Interviewer: The binder covers a stretch of strands and connecting loops, rich in aromatic and aliphatic side chains, on an Rhs family protein from Proteus mirabilis.

The target sequence, possibly one domain of that protein, is: MGTENHYDYDATGQLVGITDAGERHILLRRNRRGQVIARRDPAGHWLHFHYDTFGRMQALENEQGEQYRFEYDALHRLTDEHDLIGQQKHYQYDVMGNVTQIKTTPGPCVDTPIPLSPQVTTFGYDKVGRLLFRENADYRTEYLYQPLSVTLRPSPHGGMA

The starting minibinder, 63 residues long, is: MSFSEFEFLLQKEFFESDDYEVEAEIDPDSGEKRLKIKNKKTGEIVYYTFQEAFNLYFILRHP

Computed backbone of the complex, before any changes:
């Protein structure tokens, strides 16, 4: 007997709710343009979403007014995220627009006996832009392709047909 | 123009289930990429632009 999510859609066909097998309800509120402007979690707390004129998410905001923020380049690609506790993510791209690096920097208020150093994940691609590997300090995932197949995530065996 | 594949994009892994089919395609009217989600039981189809799917990934995955 499988566990399945139930998806609710409005009259225009846009997602407005998710209920999981544990009867946890997530509600999505949209504006007249169809953008999700609020999410209500199963505990009844609201998260609000802010967009720029291009429809790109600029921030999500909790009930305390704290913001998770997003920054973009002139090509509309995500370059930076700033989470609620000051952790930052920075994205680098190759000339074809593929993500080549994500650098995660701990926030300035982190109190830890471990040295504060960025976490770096790198990505490699073939000549047609298919993902060949993803690597950080801890592990490397490699993707294998036949002429007509693609792997979207790593598997326990590290590849697919 | 190529675009990178992001494992956080809400394609097959996030929306696909026994009841829903998910495909990426090119919108014939705009020429832009979109995500097609089909309810297997009802045949209903919902389209999201890649920007909408990207936004939904953060909306649904953020704690």
């Amino acid at each position: 007997m499988g566990t399945e999510n139930h998806y609710d859609y409005d009259a225009t066909g846009q997602l407005v709710g998710i209920t999981d097998a544990g009867e946890r309800h997530i509600l999505l509120r949209r504006n007249r343009r169809g953008q999700v402007i609020a999410r209500r979690d199963p505990a009844g707390h609201w998260l609000h979403f802010h967009y720029d004129t291009f429809g790109r998410m600029q921030a999500l905001e909790n009930e305390q007014g704290e913001q998770y923020r997003f920054e973009y380049d002139a090509l509309h690609r995500l370059t930076d995220e700033h989470d609620l506790i000051g952790q930052q993510k920075h994205y680098q791209y190759d000339v074809m627009g593929n993500v080549t690096q994500i650098k995660t920097t701990p926030g300035p208020c982190v109190d830890t006996p471990i040295p504060l150093s960025p976490q770096v994940t790198t990505f490699g691609y073939d000549k047609v832009g298919r993902l060949l590997f993803r690597e950080n300090a801890d592990y490397r995932t490699e993707y294998l392709y036949q002429p007509l197949s693609v792997t979207l995530r790593p598997s326990p065996h590290g590849g697919m047909a | 123009m190529s675009f990178s594949e992001f494992e956080f994009l809400l394609q097959k892994e996030f929306f696909e289930s026994d009841d829903y089919e998910v495909e990426a395609e090119i919108d014939p009217d705009s020429g832009e990429k979109r995500l097609k989600i089909k309810n297997k039981k009802t045949g209903e189809i919902v389209y999201y632009t890649f920007q909408e799917a990207f936004n939904l990934y953060f909306i649904l995955r953020h704690p």

How do the two meet?

Designer: All structures and binding outcomes here come from computation, not measurement. The binder's second helix lies across the target, with its Ile59 against target Val36, Phe49 and Met57. The binder's C-terminal backbone hydrogen-bonds to target Arg39, and its strands reach target Tyr7 and Tyr9. Each mutant is compared with the parent, meaning the best binder so far.

Interviewer: What does Ile37Phe + Val46Thr + Asn55Trp do?

Designer: It is predicted to bind more weakly. In the parent, Val46 rests on target Tyr9 and Gly13, while Asn55 fits against target Tyr51 and Met57 and hydrogen-bonds to the Gly55 backbone. Tryptophan may be too bulky there, but the mutant cannot be placed reliably, so the cause is uncertain.

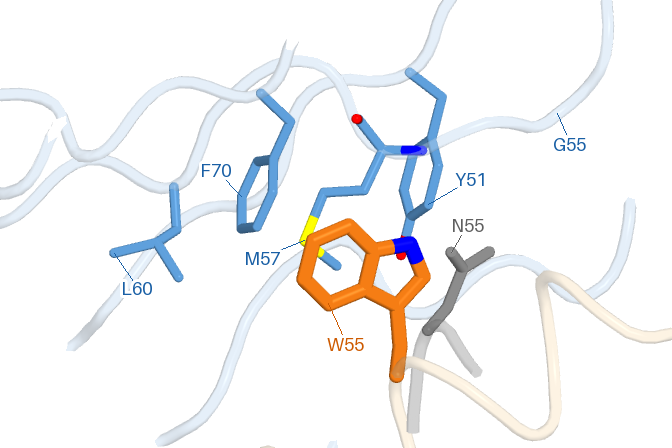
Asn55Trp is overlaid on the parent's pose near target Tyr51, Gly55 and Met57, with the old side chain gray, the new one orange and target residues blue. Dashes in these pictures mark polar contacts in a single prediction; the discussion ignores those that don't recur across predictions.

Interviewer: And Asp18Arg + Asn55Asp + Leu56Met + Phe58Leu?

Designer: Predicted binding is about the same, so the parent stays. In the second helix, Met56 gains packing against target Leu15 and Leu28, and Leu58 meets target Met57 and Phe70, but Asp55 loses the asparagine's hydrogen bond. Arg18 removes a negative charge near target Glu4. Gains and losses may cancel.

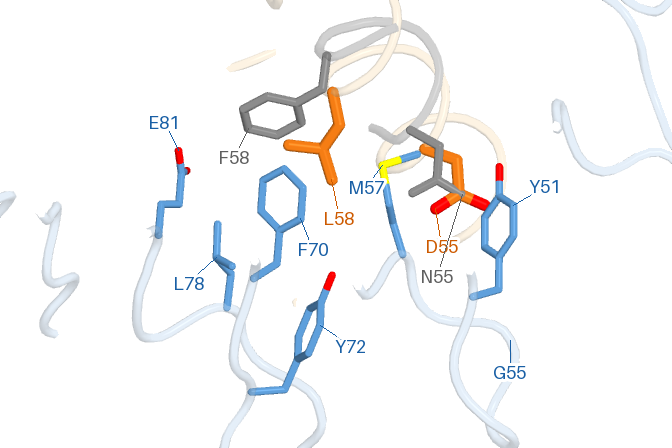
Phe58Leu and Asn55Asp are shown with target Tyr51, Gly55, Met57 and Phe70.

Interviewer: What about Glu44Lys + His62Phe?

Designer: This mutant is predicted to bind more tightly and becomes the parent. Near the C-terminus, Phe62 keeps histidine's backbone bond to target Arg39 and its contacts with target Leu47, Leu60 and Tyr68, and adds Leu84. A nonpolar ring plausibly suits that leucine-rich patch. Lys44, in the third strand, only grazes the target, though its charge may suit the target's nearby Asp10. Either substitution could be responsible.

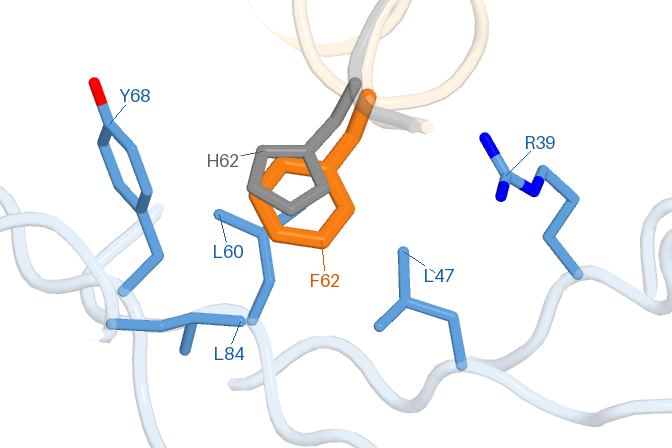
His62Phe is shown among target Arg39, Leu47, Leu60, Tyr68 and Leu84.

Interviewer: How does Phe3Trp + Gln51Phe + Ile59Leu + Phe62Trp fare?

Designer: It is predicted to bind much more weakly. All four original residues touch the target, including Phe3 at target Val99 and Gln51 at target Arg56. Enlarging three and reshaping the fourth may spoil the fit, though there is no dependable pose to show how.

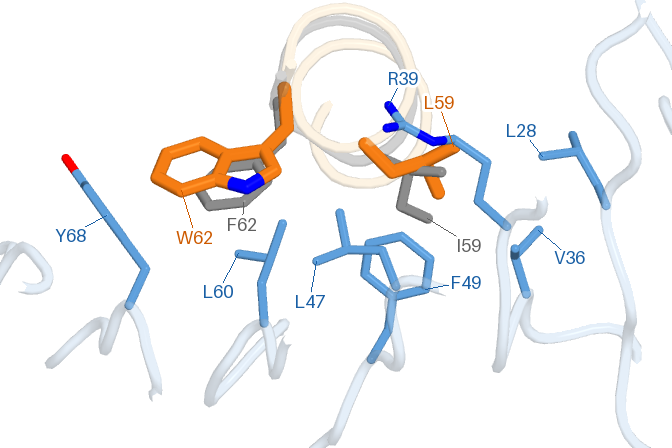
Ile59Leu and Phe62Trp appear with target Val36, Arg39, Phe49 and Tyr68.

Interviewer: What happens with Phe6Leu + Glu7Phe + Asp19Gly?

Designer: Predicted binding is essentially unchanged, and the parent is kept. Binder positions 6 and 7 in the first helix and 19 in a loop make no lasting target contact before or after, which fits that result.

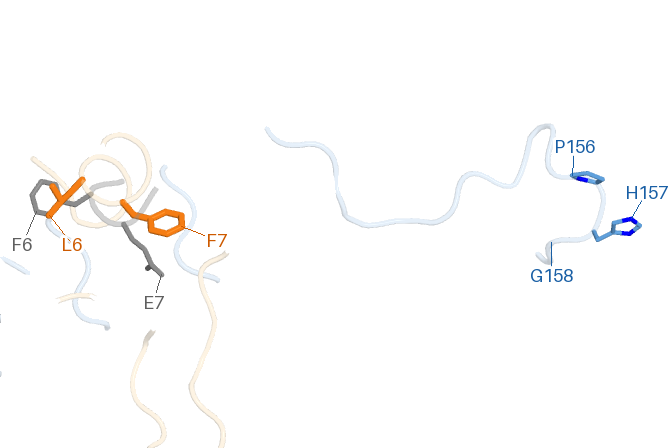
Glu7Phe and Phe6Leu are drawn with target Pro156, His157 and Gly158.

Interviewer: And Phe58His + Ile59Gln, in the second helix?

Designer: The pair is predicted to bind much more weakly. The parent's Phe58 lies against target Phe70 and Glu81, and its Ile59 covers a nonpolar patch. No reliable pose emerges, but polar replacements would probably give up water there without finding good hydrogen-bond partners.

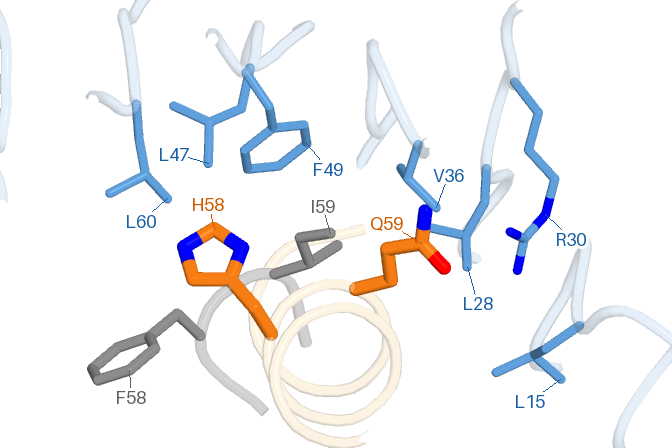
Ile59Gln and Phe58His are overlaid on the parent's pose, with target Leu28, Val36, Leu47 and Phe49.

Interviewer: What does Glu7Lys + Ile59Val give?

Designer: It is predicted to bind about as tightly as the parent, which stays. Neither residue at position 7 engages the target. Val59 keeps target Val36, Phe49 and the backbone bond to Arg39, but loses Met57, which binder Phe58 picks up. Valine is nonpolar and beta-branched like isoleucine, which may explain the tolerance.

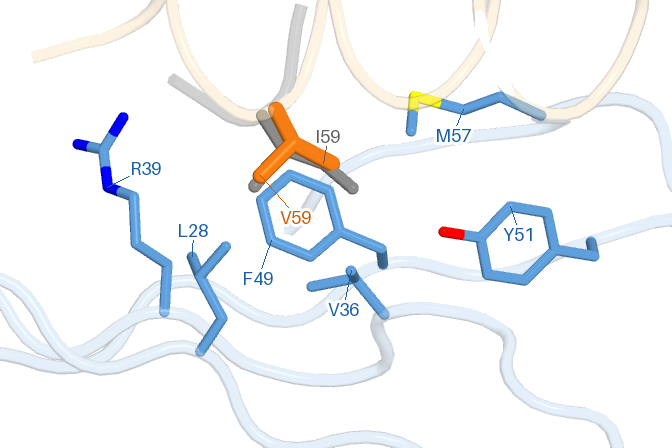
Ile59Val is shown with target Val36, Arg39, Phe49 and Met57.

Interviewer: How about Ser4Asn + Glu5Asn + Glu7Phe + Asp18Gly?

Designer: That mutant is predicted to bind more tightly, and all four substitutions carry forward. The pose shifts, engaging positions that had little or no contact. Binder Asn4 and Asn5 hydrogen-bond to the backbones of target Gly97 and Gly129, respectively. Phe7 settles against target Leu78, Tyr91 and Val99, and the unchanged Phe6 now meets target Val99, Ile102 and Phe123. Gly18 removes a likely repulsion with target Glu4. Since Glu7Phe makes no steady contact in the earlier mutant containing Phe6Leu, its value may depend on its neighbors.

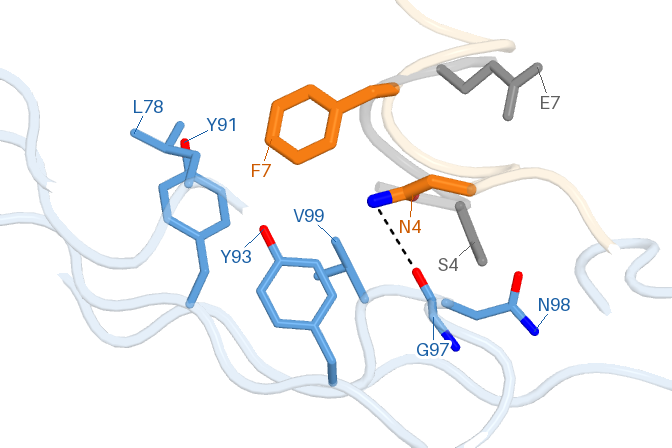
Ser4Asn and Glu7Phe are shown with target Leu78, Tyr91, Gly97 and Val99, with the old binder overlaid on the new pose.

Interviewer: What comes of Gln11Val + Phe58Leu + Arg61Lys?

Designer: It is predicted to bind much more tightly and takes over as parent. Leu58 keeps target Phe70 and trades Glu81 for Met57, arguably a better partner for a nonpolar side chain. Positions 11 and 61 have no stable contact either way. As the binder shifts, its Ser2 forms a backbone-to-backbone hydrogen bond with target His76, and its Asp19 bonds to target Tyr7. Phe58Leu also occurs in an earlier neutral mutant, so it cannot simply take the credit.

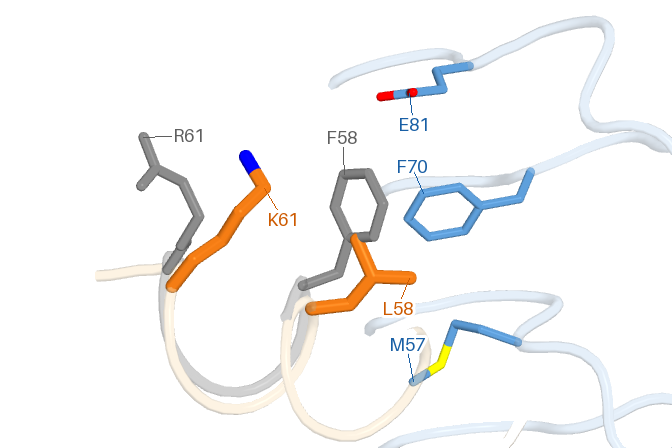
Phe58Leu and Arg61Lys appear with target Met57, Phe70 and Glu81.

Interviewer: And Phe6Met + Asp19Ile + Lys41His + Asn55Tyr?

Designer: This combination is predicted to bind much more weakly. Met6 loses target Ile102, and the Ile19 side chain cannot make aspartate's hydrogen bonds to target Asn5 and Tyr7. Tyr55 gives up target Tyr51 and the bond to Gly55, while His41 still reaches target Glu4. Both large aromatics tried at position 55 accompany weaker predictions, hinting at limited room.

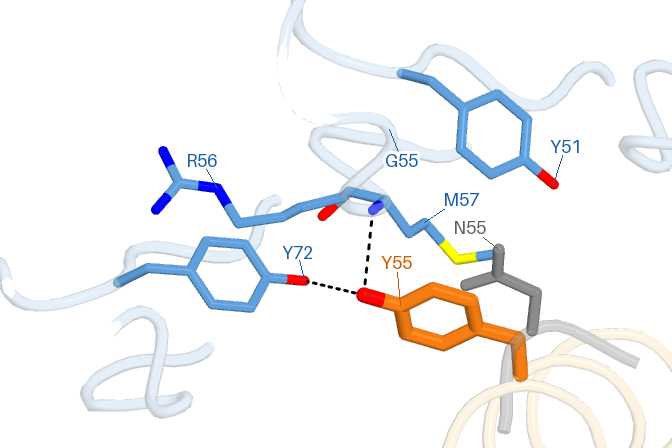
Asn55Tyr is shown with target Tyr51, Gly55, Arg56 and Met57.

Interviewer: Where does Gln51Ile + Ile59Leu + Phe62Trp land?

Designer: It is predicted to bind much more weakly, which the local contacts hardly explain. Ile51 loses target Gly55, Leu59 adds target Leu28, and Trp62 exchanges target Phe70 for Leu47. Farther away, binder Ser2 and Asp19 lose their bonds to target His76 and Tyr7. Both mutants pairing Leu59 with Trp62 fare badly, but both also replace Gln51.

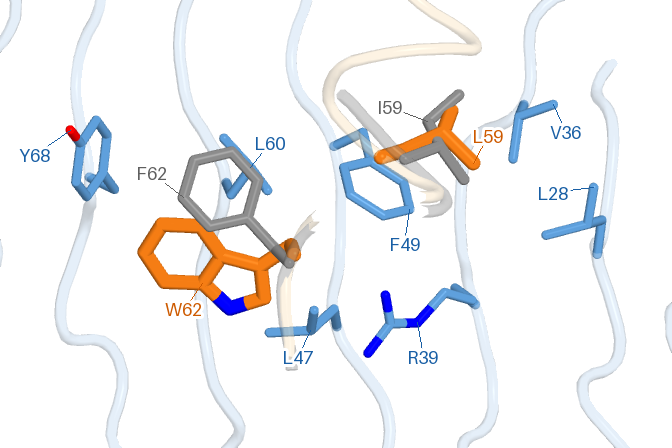
Ile59Leu and Phe62Trp are drawn with target Leu28, Val36, Leu47 and Tyr68.

Interviewer: What about Ser2Gln + Tyr20Arg + Lys41Ala + Ile59Trp?

Designer: Compared with the parent, it is predicted to bind much more weakly. Trp59 gains a hydrogen bond to target Tyr51 but leaves Met57, perhaps because a broad ring fits poorly there. In the first strand, Arg20 replaces packing against target Tyr7 with a hydrogen bond. Ala41 no longer reaches target Glu4, while Gln2 preserves the backbone bond to target His76.

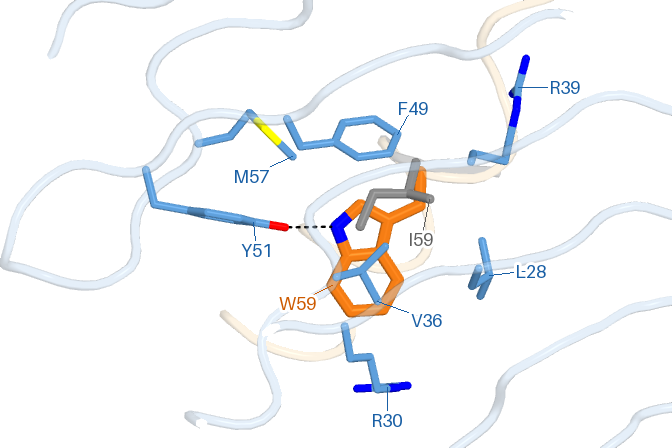
Ile59Trp is shown among target Val36, Phe49, Tyr51 and Met57.

Interviewer: How does Phe7Arg + Asp19Phe + Lys41Ile compare?

Designer: The mutant is predicted to bind much more weakly. Arg7 leaves the patch that phenylalanine covers and merely brushes target His76. In the binder's loops, Phe19 loses target Asn5 and Tyr7, and Ile41 loses target Glu4. The chemistry seems mismatched both ways, with charge offered to a nonpolar site and hydrocarbon to polar partners.

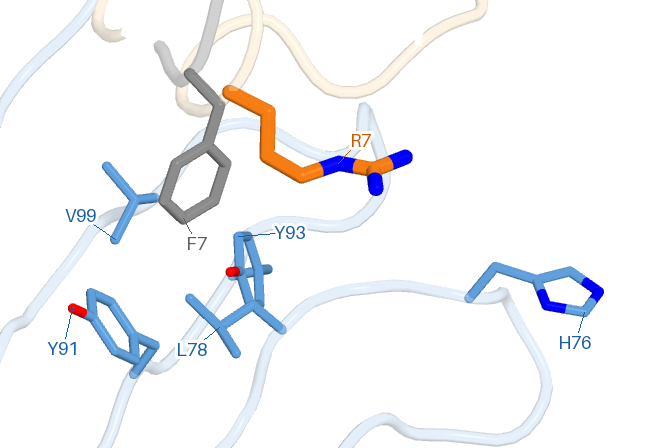
Phe7Arg appears with target His76, Leu78, Tyr91 and Val99.

Interviewer: And Phe6Leu + Phe7Gln + Lys61Arg?

Designer: It is predicted to bind more weakly. Leu6 keeps target Val99 but moves from Ile102 and Phe123 to Tyr91 and Tyr93. Gln7 touches target Leu78 and bonds to its backbone, yet loses Tyr91 and Val99. Arg61 gains a salt bridge to target Glu81, apparently too little to make up for two aromatic rings.

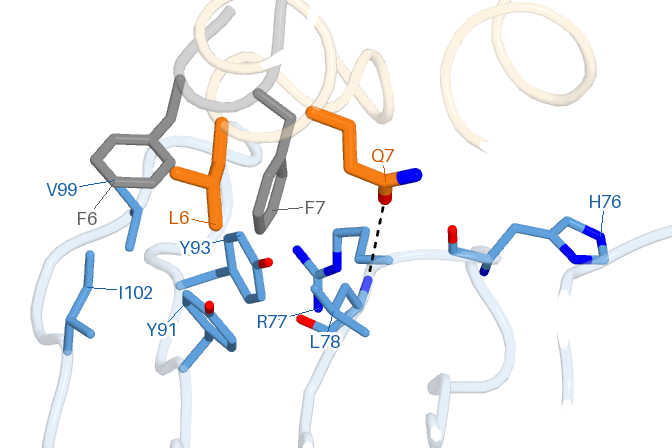
Phe6Leu and Phe7Gln are shown with target Leu78, Tyr91, Val99 and Ile102.

Interviewer: What is the effect of Met1Asn + Ser2Leu + Phe7Val?

Designer: With those, the binder is predicted to bind more weakly. Asn1 loses only glancing contacts, and Leu2 leans on target His76 and Arg77 without serine's backbone bond. Val7 makes no lasting contact, suggesting that this position needs reach as well as nonpolar character.

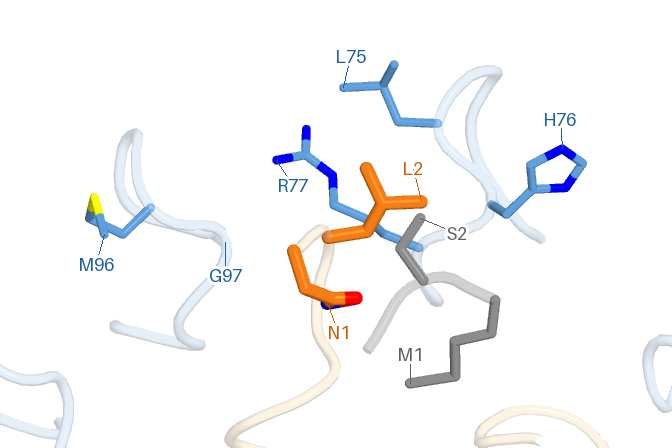
Ser2Leu and Met1Asn are shown with target Leu75, His76 and Arg77, with the old binder overlaid on the new pose.

Interviewer: What does Phe7Gln + Lys44Glu do?

Designer: This pair is predicted to bind more weakly. Gln7 again bonds to the backbone of target Leu78 without reproducing the ring's packing. Glu44 keeps target Tyr9 but loses Gly13, and binder Ser2 and Asn4 lose their hydrogen bonds. The ring's loss and the charge reversal could both contribute.

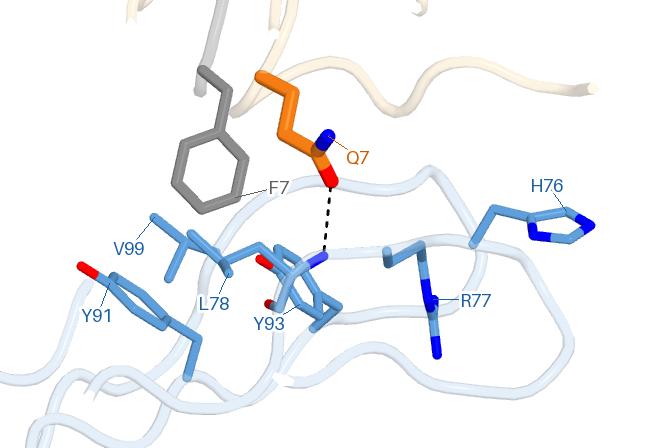
Phe7Gln is drawn with target Leu78, Tyr91 and Val99.

Interviewer: How about Asn4Phe + Tyr20Ala + Gln51Asn?

Designer: It is predicted to bind much more weakly. Phe4 loses the bond to target Gly97, and Ala20 gives up the packing against target Tyr7, as does the neighboring binder Asp19. Asn51 stays against target Arg56 and bonds to the Gly55 backbone, so the other two substitutions look the likelier causes.

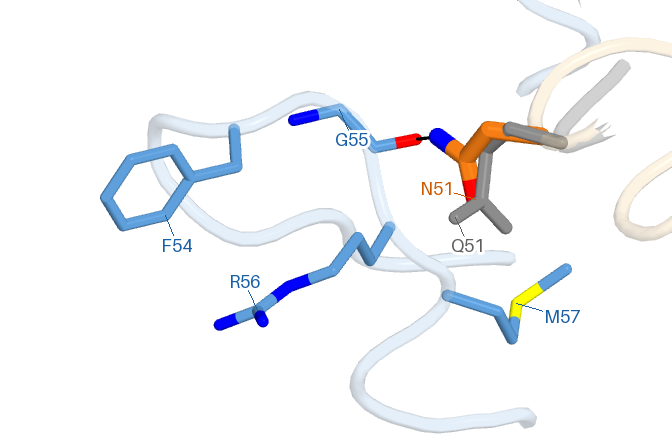
Gln51Asn appears with target Gly55, Arg56 and Met57.

Interviewer: And Phe7Ile + Lys41Thr + Lys44Arg + Phe54Leu?

Designer: That set is predicted to bind much more weakly. Ile7 loses the ring's contacts, Thr41 loses target Glu4, and Arg44 keeps target Tyr9 without Gly13. In the second helix, Leu54 gives up a faint contact with target Leu78. The pose also shifts, so the cost may be spread over several sites.

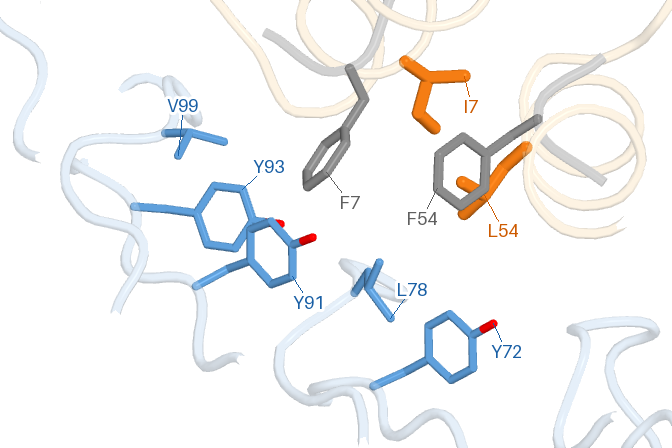
Phe7Ile and Phe54Leu are shown with target Tyr72, Leu78, Tyr91 and Val99.

Interviewer: Which design comes out best overall?

Designer: The one carrying Ser4Asn + Glu5Asn + Glu7Phe + Gln11Val + Asp18Gly + Glu44Lys + Phe58Leu + Arg61Lys + His62Phe. It is predicted to bind much more tightly than the starting binder, with a confidently modelled interface.

Its sequence is: MSFNNFFFLLVKEFFESGDYEVEAEIDPDSGEKRLKIKNKKTGKIVYYTFQEAFNLYLILKFP

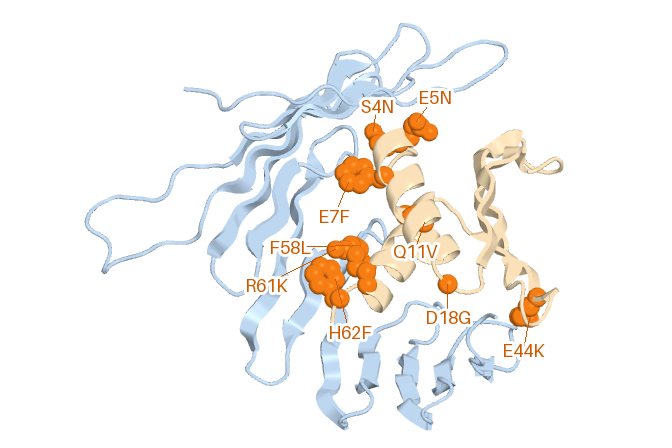
The whole final complex shows the target in pale blue and the binder in pale orange, with side chains that differ from the start as orange spheres.

Interviewer: So what does this target want from a binder?

Designer: The predictions favor two nonpolar anchors. In the first helix, Phe6 and Phe7 cover target Leu78, Tyr91, Val99, Ile102 and Phe123. Toward the C-terminus, Leu58, a beta-branched residue at 59 and Phe62 cover target Val36, Phe49, Met57, Leu60, Tyr68 and Phe70, while the binder's backbone bonds to target Arg39.

Around these, they favor small polar residues that bond to the target's backbone, namely Ser2, Asn4 and Asn55, along with Gln51 by target Arg56. They also favor Asp19 and Tyr20 at target Tyr7, Lys41 near target Glu4, and Lys44 on target Tyr9.

Because the substitutions come in groups, each preference is an inference. With that caution, the predictions argue against replacing the rings at 6 and 7, putting large aromatics at 55, placing glutamine or tryptophan at 59, pairing Leu59 with Trp62, and giving loop positions 19 and 41 bulky nonpolar side chains.